Nanobody variants against bacterial ribosomal protein uL24

The binder covers a surface of uL24, a protein of the bacterial large ribosomal subunit, made of several strands and their adjoining loops. This surface offers hydrophobic side chains to pack against, exposed backbone to pair with, and charges of both signs.

Target sequence: MRIHRGDMVQVMAGKDKGKKGKVLATHAADNRLVVEGVGIATCHIKKQGTTPGQIIKIEKPIHASNVMILDPESGKPTRIGIKMEGTKKVRVAKKSGKTL

Starting nanobody (VHH): EVQLLESGGGEVQPGGSLRLSCAASGFTSTNSLSSWYRQAPGKQREWVSTITWYGRTYYAESVKGRFTISRDNAKNTLYLQMSSLRAEDTAVYYCAKIVLADDDPDELEPLGIYWGQGTLVTVKP

Modelled complex:
């Protein structure tokens, strides 16, 4: 997965289309990621004996194919390119060439 | 098997600080919540704080600004940093792991909850 924790992304499809947020976590095995403020789901923790129930809302993982990274210069969605800086690969915004 | 072991409880003066730890073993980090609960004498167990596997934190209003939940993924350890402690914070504190299902786009259903044995925090008058 070329998208990393800390990247700014925009949702490109589904009910959250157009939302922007920071990537909080990545799950490369299933190509999913968690974006701040996106995919909000409700967790209903039911009462158990003397422990009262609870309701919380959390960001649910979404499929990485539904987001694009934001170009740090323009703030618009961009494809990811790879270039070499010495011996290491770095990600770049494909159209601008800026490091991501 | 999942095991949770709390530590760090003790006696402290009002306004003091204390750090609780919860060591977890036999558990994966997928689709789980790590939480602190507490139970004061004669009261129901109440929720205190939750951290998700991706680091998002949630707090009960009564502890907001005074307590901080965190974790160390390398040590598989959950923490609760308590400061500005008050007499009403006296309780047995429990850590919990809440395993979630991922089968609904708008809901996350708990599949099970694992509890530690508790650690006593006493804030002296």
């Amino acid at each position: 997965m070329r998208i990393h924790r800390g990247d700014m992304v925009q949702v490109m499809a589904g009910k959250d289309k157009g939302k922007k947020g920071k990537v909080l976590a990545t799950h490369a095995a299933d190509n999913r990621l968690v974006v701040e403020g996106v995919g909000i789901a409700t967790c209903h923790i039911k009462k158990q004996g003397t422990t009262p129930g609870q309701i919380i809302k959390i960001e649910k993982p979404i499929h990485a194919s539904n987001v694009m990274i934001l170009d740090p210069e323009s703030g618009k969605p961009t494809r990811i390119g790879i270039k070499m800086e010495g011996t290491k690969k770095v990600r770049v915004a494909k159209k601008s060439g800026k490091t991501l | 098997e999942v095991q949770l072991l709390e530590s760090g409880g003790g006696e402290v003066q009002p306004g003091g600080s204390l750090r609780l730890s919860c060591a977890a073993s036999g558990f994966t980090s997928t689709n789980s919540l790590s939480s602190w609960y507490r139970q004061a004498p004669g009261k129901q167990r109440e929720w205190v704080s939750t951290i998700t596997w991706y680091g998002r934190t949630y707090y009960a209003e009564s502890v907001k600004g005074r307590f901080t939940i965190s974790r160390d993924n390398a040590k598989n350890t959950l923490y609760l940093q308590m400061s500005s402690l008050r007499a009403e914070d006296t309780a047995v504190y429990y850590c919990a792991k809440i395993v979630l299902a991922d089968d609904d786009p708008d809901e996350l259903e708990p599949l099970g909850i694992y509890w530690g044995q508790g650690t006593l925090v006493t804030v002296k008058p």

Every structure here, like every gain, loss or lack of change, is estimated by computation rather than measured. Residues are numbered sequentially along each chain, not by an antibody scheme.

In the starting design, CDR2 lies across the target's strands: binder Y54 rests against target L24, A25 and V34 and hydrogen bonds to target E59. In CDR3, binder D106 and L108 pair with the backbone of target T42. The binder's framework also takes part, with Y37, Q44, R45, W47 and W115 meeting a patch formed by target T51, P52 and Q54. All mutations are in the binder, and each trial is built on and compared with the best design so far.

Trial 1. Y58H, in CDR2, is predicted to be neutral. The tyrosine hydrogen bonds to the backbone of target K57 and lies against K57 and I58, whereas histidine leans on target I56. Binder L33 picks up contact with target I58, which may compensate. The starting design is kept.

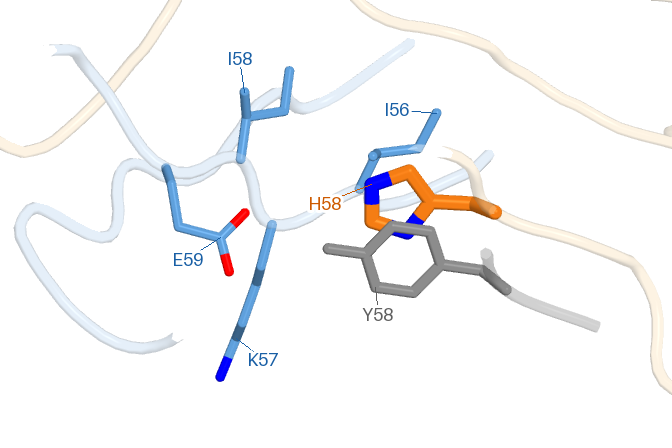
Y58H beside target I56, K57, I58 and E59, with the old side chain gray, the new one orange and target residues blue. These views use one predicted model apiece and draw its polar contacts as dashes; the text counts only contacts that most of the models share.

Trial 2. Y58F, L100R and E107R together leave predicted binding about the same. Phenylalanine keeps the packing against target K57 and I58 but has no hydroxyl for the hydrogen bond. Neither CDR3 arginine engages the target much, nor do the residues they replace. Binder D106 switches its salt bridge from target K15 to K60. None of the mutations is carried forward.

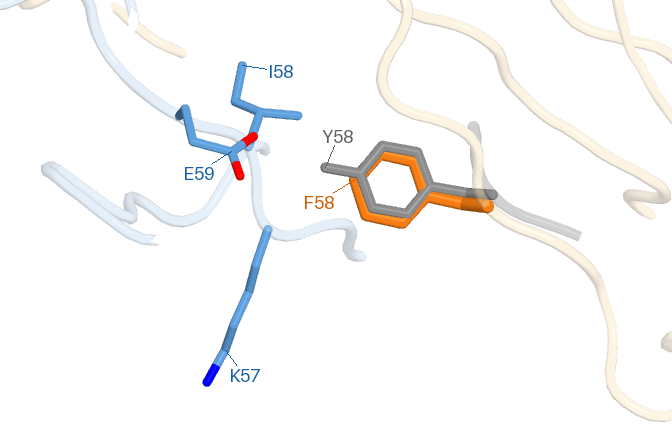
Y58F with target K57, I58 and E59.

Trial 3. The Y54N variant is predicted to bind worse and is set aside. The CDR2 tyrosine covers target L24, A25 and V34 while hydrogen bonding to both the backbone and side chain of E59. The variant cannot be placed reliably on the target, so its contacts are unknown, but asparagine is probably too small and polar to cover that hydrophobic patch.

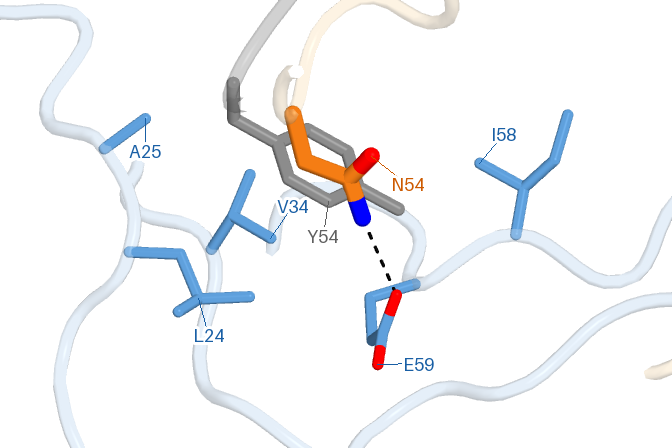
Y54N with target L24, A25, V34 and E59.

Trial 4. Y54K, R56S and D104Q bring a large predicted loss. Beforehand, binder Y54 covers the hydrophobic patch, R56 forms salt bridges with target E36 and E59, and the backbone of binder D104 bonds to target K60. No dependable binding arrangement emerges for the variant. Removing both the ring and the arginine is a plausible cause, though the three mutations cannot be separated.

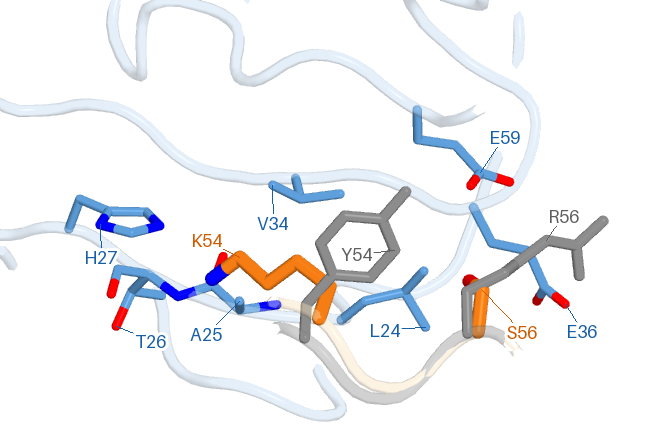
Y54K and R56S, laid onto the earlier design's pose, near target L24, V34, E36 and E59.

Trial 5. With P105S and D106I in CDR3, predicted binding is stronger. Proline only grazes the target, while serine makes a backbone hydrogen bond to target K60. Isoleucine gives up the salt bridge to target K15 but keeps the backbone pairing with T42. Nearby, binder D103 takes over from D102 in bridging to target K60, and binder E107 bonds to target H44. Removing proline may let the loop settle differently, but neither mutation is tested alone. Both are carried forward.

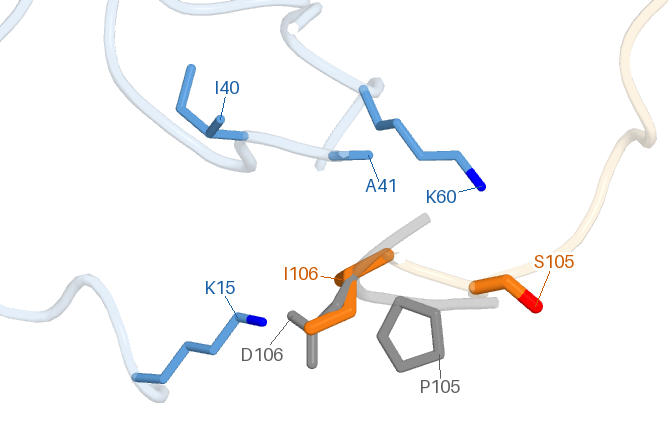
P105S and D106I with target K15, I40, A41 and K60.

Trial 6. N31F, in CDR1, is predicted to be beneficial. Asparagine has no lasting contact with the target, whereas phenylalanine reaches target P61. Aromatic faces pack well against proline rings, so the gain likely comes from added nonpolar contact, although binder D102 also acquires a salt bridge to target R32. F31 joins the best design so far.

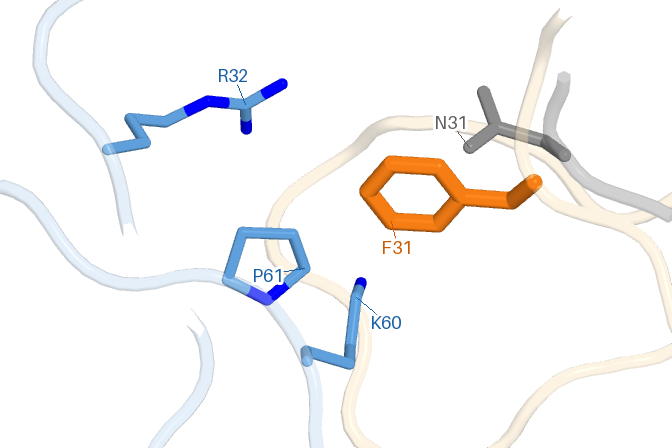
N31F with target R32, K60 and P61.

Trial 7. L33D, also in CDR1, is predicted to be strongly deleterious. Leucine only brushes target C43, I56 and I58, and aspartate only brushes I58, so direct contacts say little about a loss this large. The likely cost is placing a charge in nonpolar surroundings, where it sheds water without finding a partner. Binder Y58 also loses its hydrogen bond to target K57. Leucine stays.

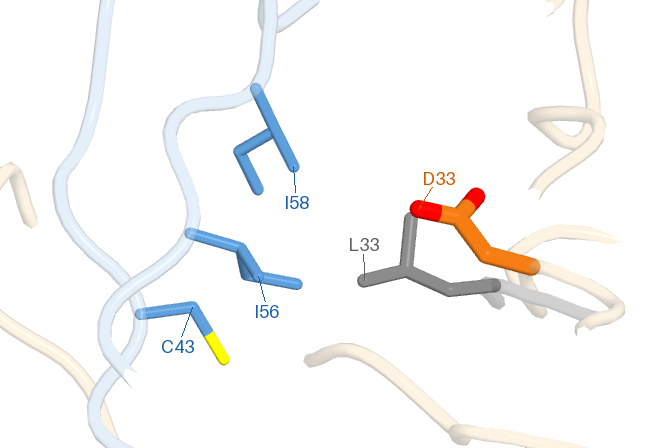
L33D with target C43, I56 and I58.

Trial 8. W53Y and E107Y make predicted binding weaker. In CDR2, tryptophan lies against target I58 and P61, while tyrosine keeps P61 and trades I58 for H27 and V34. In CDR3, the glutamate's hydrogen bond to target H44 gives way to a glancing contact with T42. Either change could be responsible, and neither is kept.

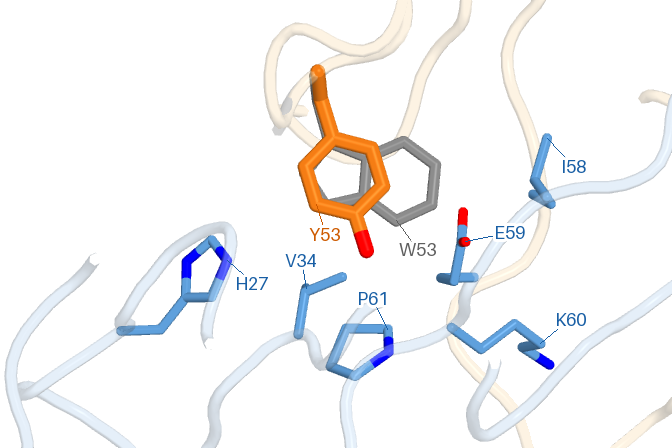
W53Y with target H27, V34, I58 and P61.

Trial 9. D104E makes no appreciable difference to predicted binding. Both acids sit at the fringe of target K60, so lengthening this CDR3 side chain while keeping its charge appears to matter little. The design from trial 6 remains the best so far.

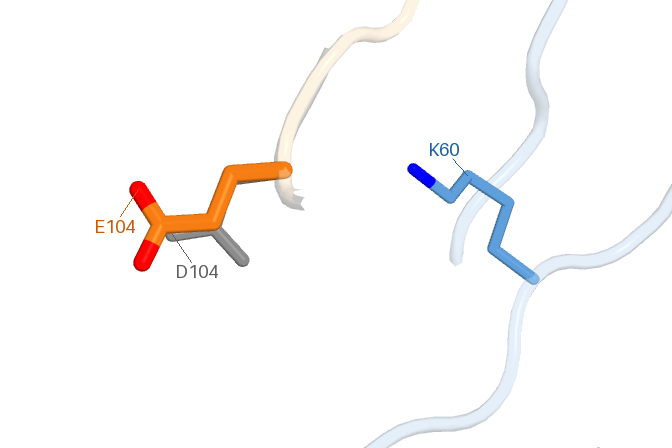
D104E beside target K60.

Trial 10. Y58F, I106D and L108I yield a predicted gain. Binder F58 exchanges the hydrogen bond to target K57 for packing against I56, and binder D106 restores the salt bridge to target K15. Isoleucine at 108 does what leucine did, fitting against target A41, C43, I58 and K60 and pairing with the backbone of T42 and H44. Binder Q44 also gains a bond to the backbone of target T50. The salt bridge and altered packing may both help, but the credit belongs to the set, and all three are carried forward.

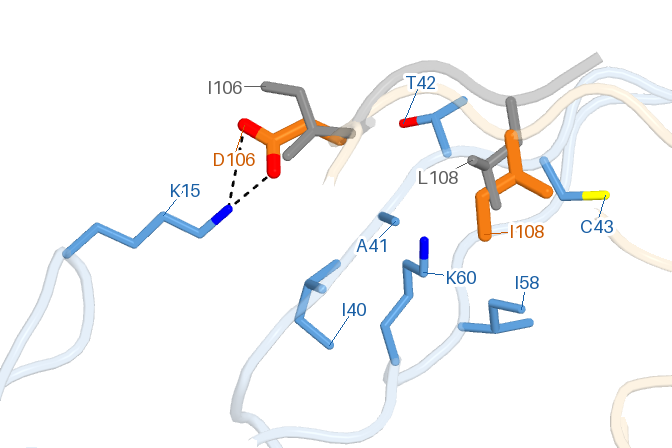
L108I and I106D with target K15, A41, T42, C43, I58 and K60.

Trial 11. T50V, in CDR2, is predicted to be deleterious. Valine is about the size of threonine, with a methyl in place of the hydroxyl, yet it makes only faint contact with target I56, against which threonine packs. Binder F58 loses its hold on that same residue. The hydroxyl may help organize this part of the binder, so a more hydrophobic residue need not suit a hydrophobic neighbor. Threonine is retained.

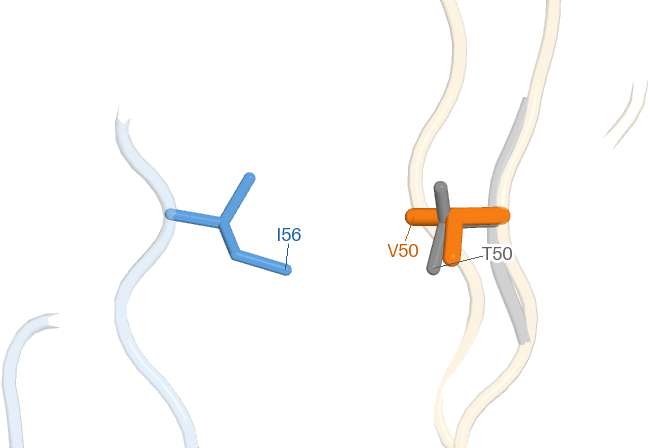
Binder T50V beside target I56.

Trial 12. S105Y, I108L and P110S are predicted to be neutral as a group. Binder Y105 bonds through its backbone to target K60, and leucine reproduces the contacts of isoleucine. At 110, proline's packing against target C43 and I45 is replaced by hydrogen bonds to the backbone of target H44 and K46. Some framework contacts lapse, so gains and losses may cancel. The best design so far is unchanged.

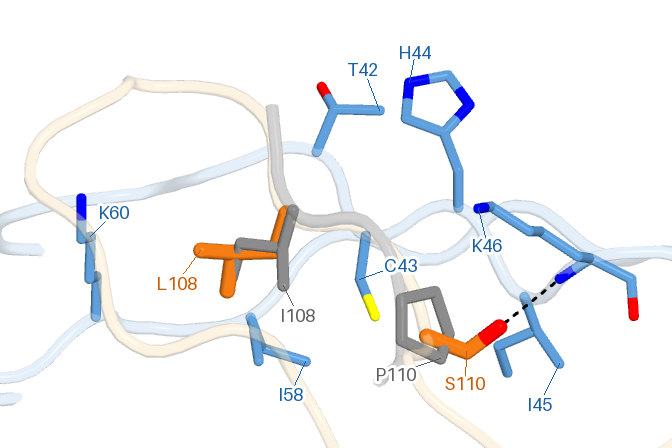
I108L and P110S with target T42, C43, H44, I45, K46 and I58.

Trial 13. The variant with W53F and Y54P is predicted to bind far worse and is dropped. Phenylalanine keeps contact with target V34 but loses P61. Proline still touches target L24 and V34, but both hydrogen bonds to E59 disappear. Proline has neither a hydroxyl nor a backbone NH and may also distort CDR2, although its share of the loss is not isolated.

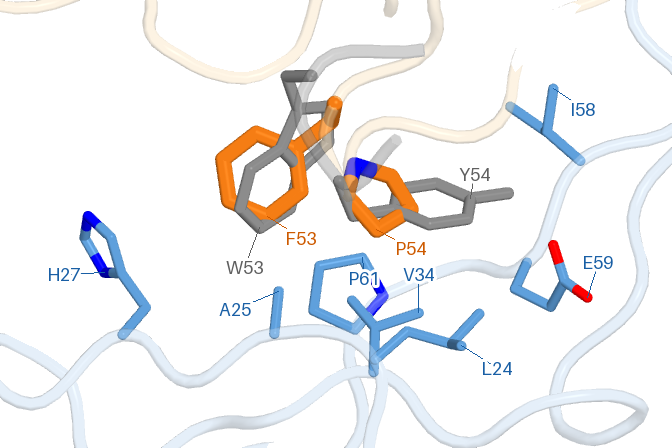
W53F and Y54P with target L24, V34, E59 and P61.

Trial 14. After F58Y and S105G, predicted binding is essentially unchanged. Tyrosine keeps the packing against target I56 and adds a hydrogen bond to the backbone of K57. Glycine makes a backbone bond to target K60, which serine only skims in the best design so far. Extra hydrogen bonds need not pay, perhaps because they replace bonds to water. Neither mutation is adopted.

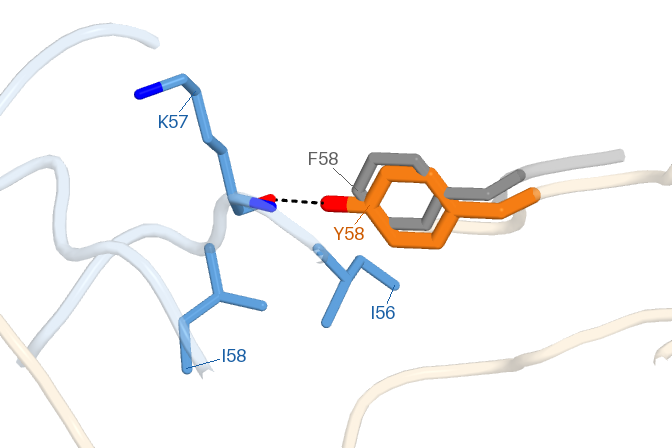
F58Y with target I56, K57 and I58.

Trial 15. S105Q, D106Y and P110K produce a predicted loss, and the binder shifts on the target. Glutamine bonds to target H44. Tyrosine forfeits the salt bridge to target K15, instead lying against A41 and C43 and pairing with the backbone of T42 and H44. Lysine finds no stable partner, where proline rested on target C43 and I45. Binder Y37 also loses target T51 and Q54, suggesting that rearranging CDR3 disturbs the framework's fit. The set is not kept.

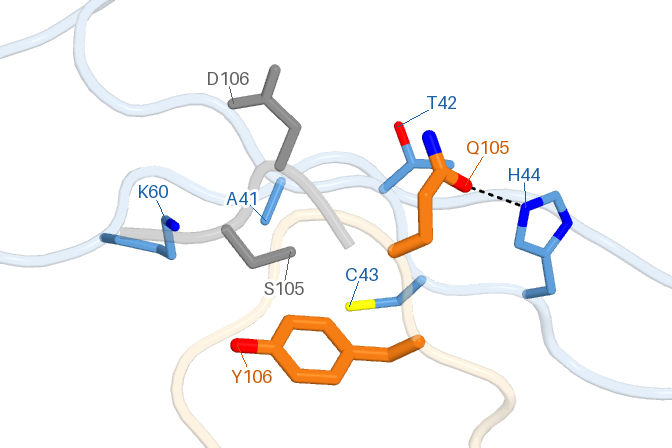
D106Y and S105Q near target A41, T42, C43 and H44, with the old binder laid onto the new pose.

Trial 16. With Y54R, I98F and I108T, predicted binding is much weaker. Arginine forms a salt bridge to target E59 but loses contact with V34, and binder R56 loses its own bridge to that glutamate. Phenylalanine sits more closely against target I45 than isoleucine does. Threonine preserves the backbone pairing, but of target A41, C43, I58 and K60 it packs only against C43. Reduced nonpolar contact at binder positions 54 and 108 is a reasonable explanation, and all three mutations are left behind.

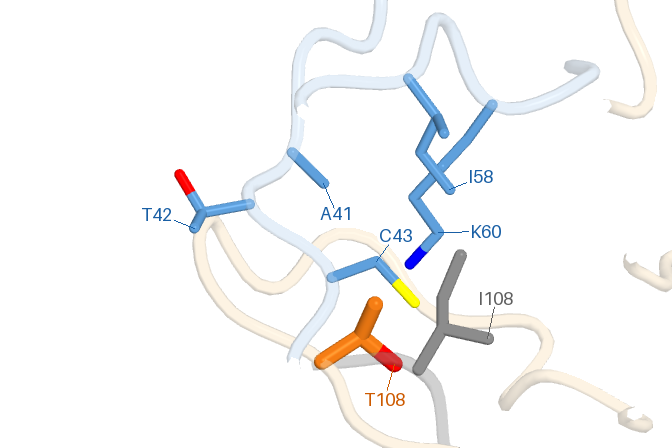
I108T with target A41, T42, C43, I58 and K60.

Trial 17. F58Y and E107M give neither a predicted gain nor a loss. Tyrosine again adds its bond to the backbone of target K57, while methionine exchanges the glutamate's bond to target H44 for packing against T42. The bond to H44 thus seems dispensable, at least in this combination. The pair is not carried forward.

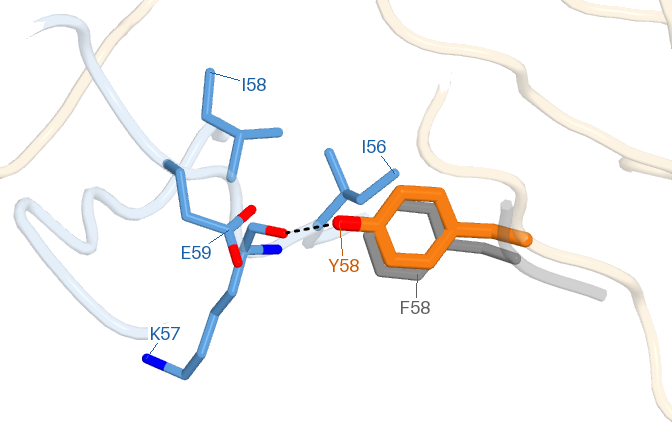
F58Y with target I56, K57, I58 and E59.

Trial 18. I98Y, in CDR3, is predicted to be neutral. The larger ring turns a marginal contact with target I45 into real packing. Elsewhere, binder Y37 loses its bond to target Q54 and binder D103 its salt bridge to target K60, which may offset the benefit. Isoleucine stays.

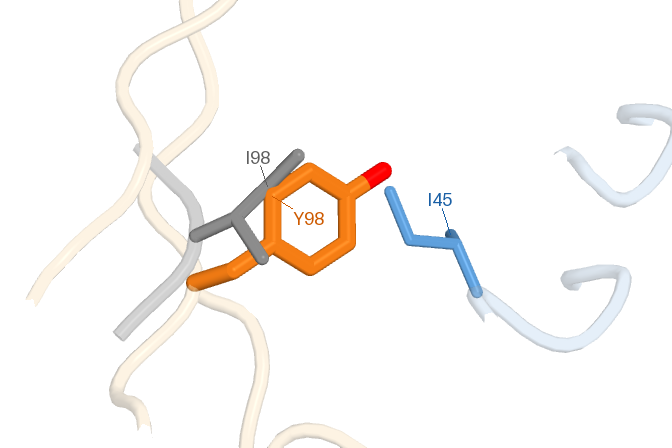
I98Y beside target I45.

Trial 19. The D103E variant is predicted to bind about as well as the best design so far. Glutamate keeps the backbone hydrogen bond to target K60 but not the salt bridge, suggesting that this charge pair contributes little. Aspartate is retained.

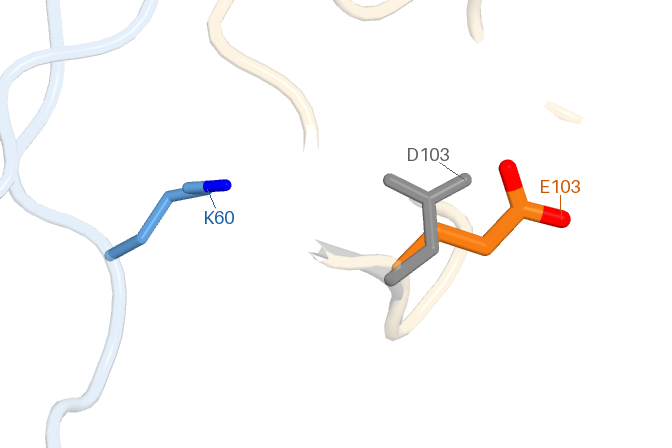
D103E beside target K60.

The best design overall is the one from trial 10. It differs from the start by N31F, Y58F, P105S and L108I, with position 106 back at aspartate. It is predicted to bind far better than the starting design, and confidence in its modelled interface is moderate.

Final sequence: EVQLLESGGGEVQPGGSLRLSCAASGFTSTFSLSSWYRQAPGKQREWVSTITWYGRTFYAESVKGRFTISRDNAKNTLYLQMSSLRAEDTAVYYCAKIVLADDDSDEIEPLGIYWGQGTLVTVKP

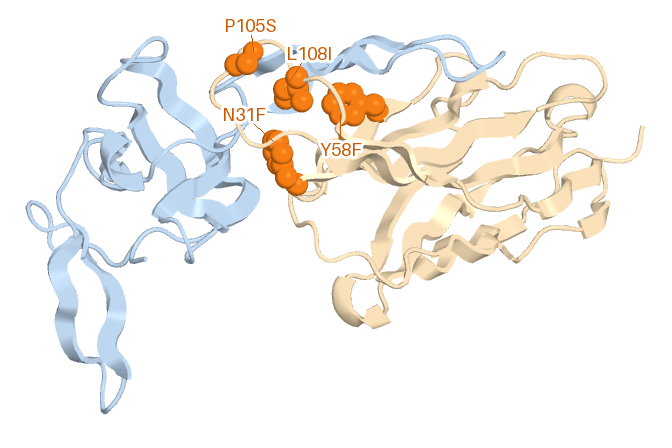
The final complex, with the target pale blue, the binder pale orange and side chains that differ from the start as orange spheres.

For this target, the predictions favor aromatic residues over the patch formed by target L24, V34 and P61. Binder Y54 combines packing with hydrogen bonds to target E59, and every variant that replaces it is predicted to bind worse, though only Y54N is tested alone. Beside it, the favored binder has F31 and W53 against target P61, and R56 paired with target E59. Near target I56, the predictions prefer threonine to valine at binder position 50, while position 58 accepts several kinds of ring.

In CDR3, they favor backbone pairing with target T42 and H44, supported by isoleucine or leucine at binder position 108. The best design also has serine in place of proline at 105 and an aspartate at 106 facing target K15, while its framework covers target T50, T51, P52 and Q54. Binder positions 98, 103 and 104 tolerate the single substitutions tried. The predictions argue against an acid at binder position 33 and against losing the tyrosine at 54. Less certainly, because the evidence comes from combined mutations, they also disfavor a smaller ring at 53, a small polar residue at 108, and CDR3 changes that shift the binder on the target.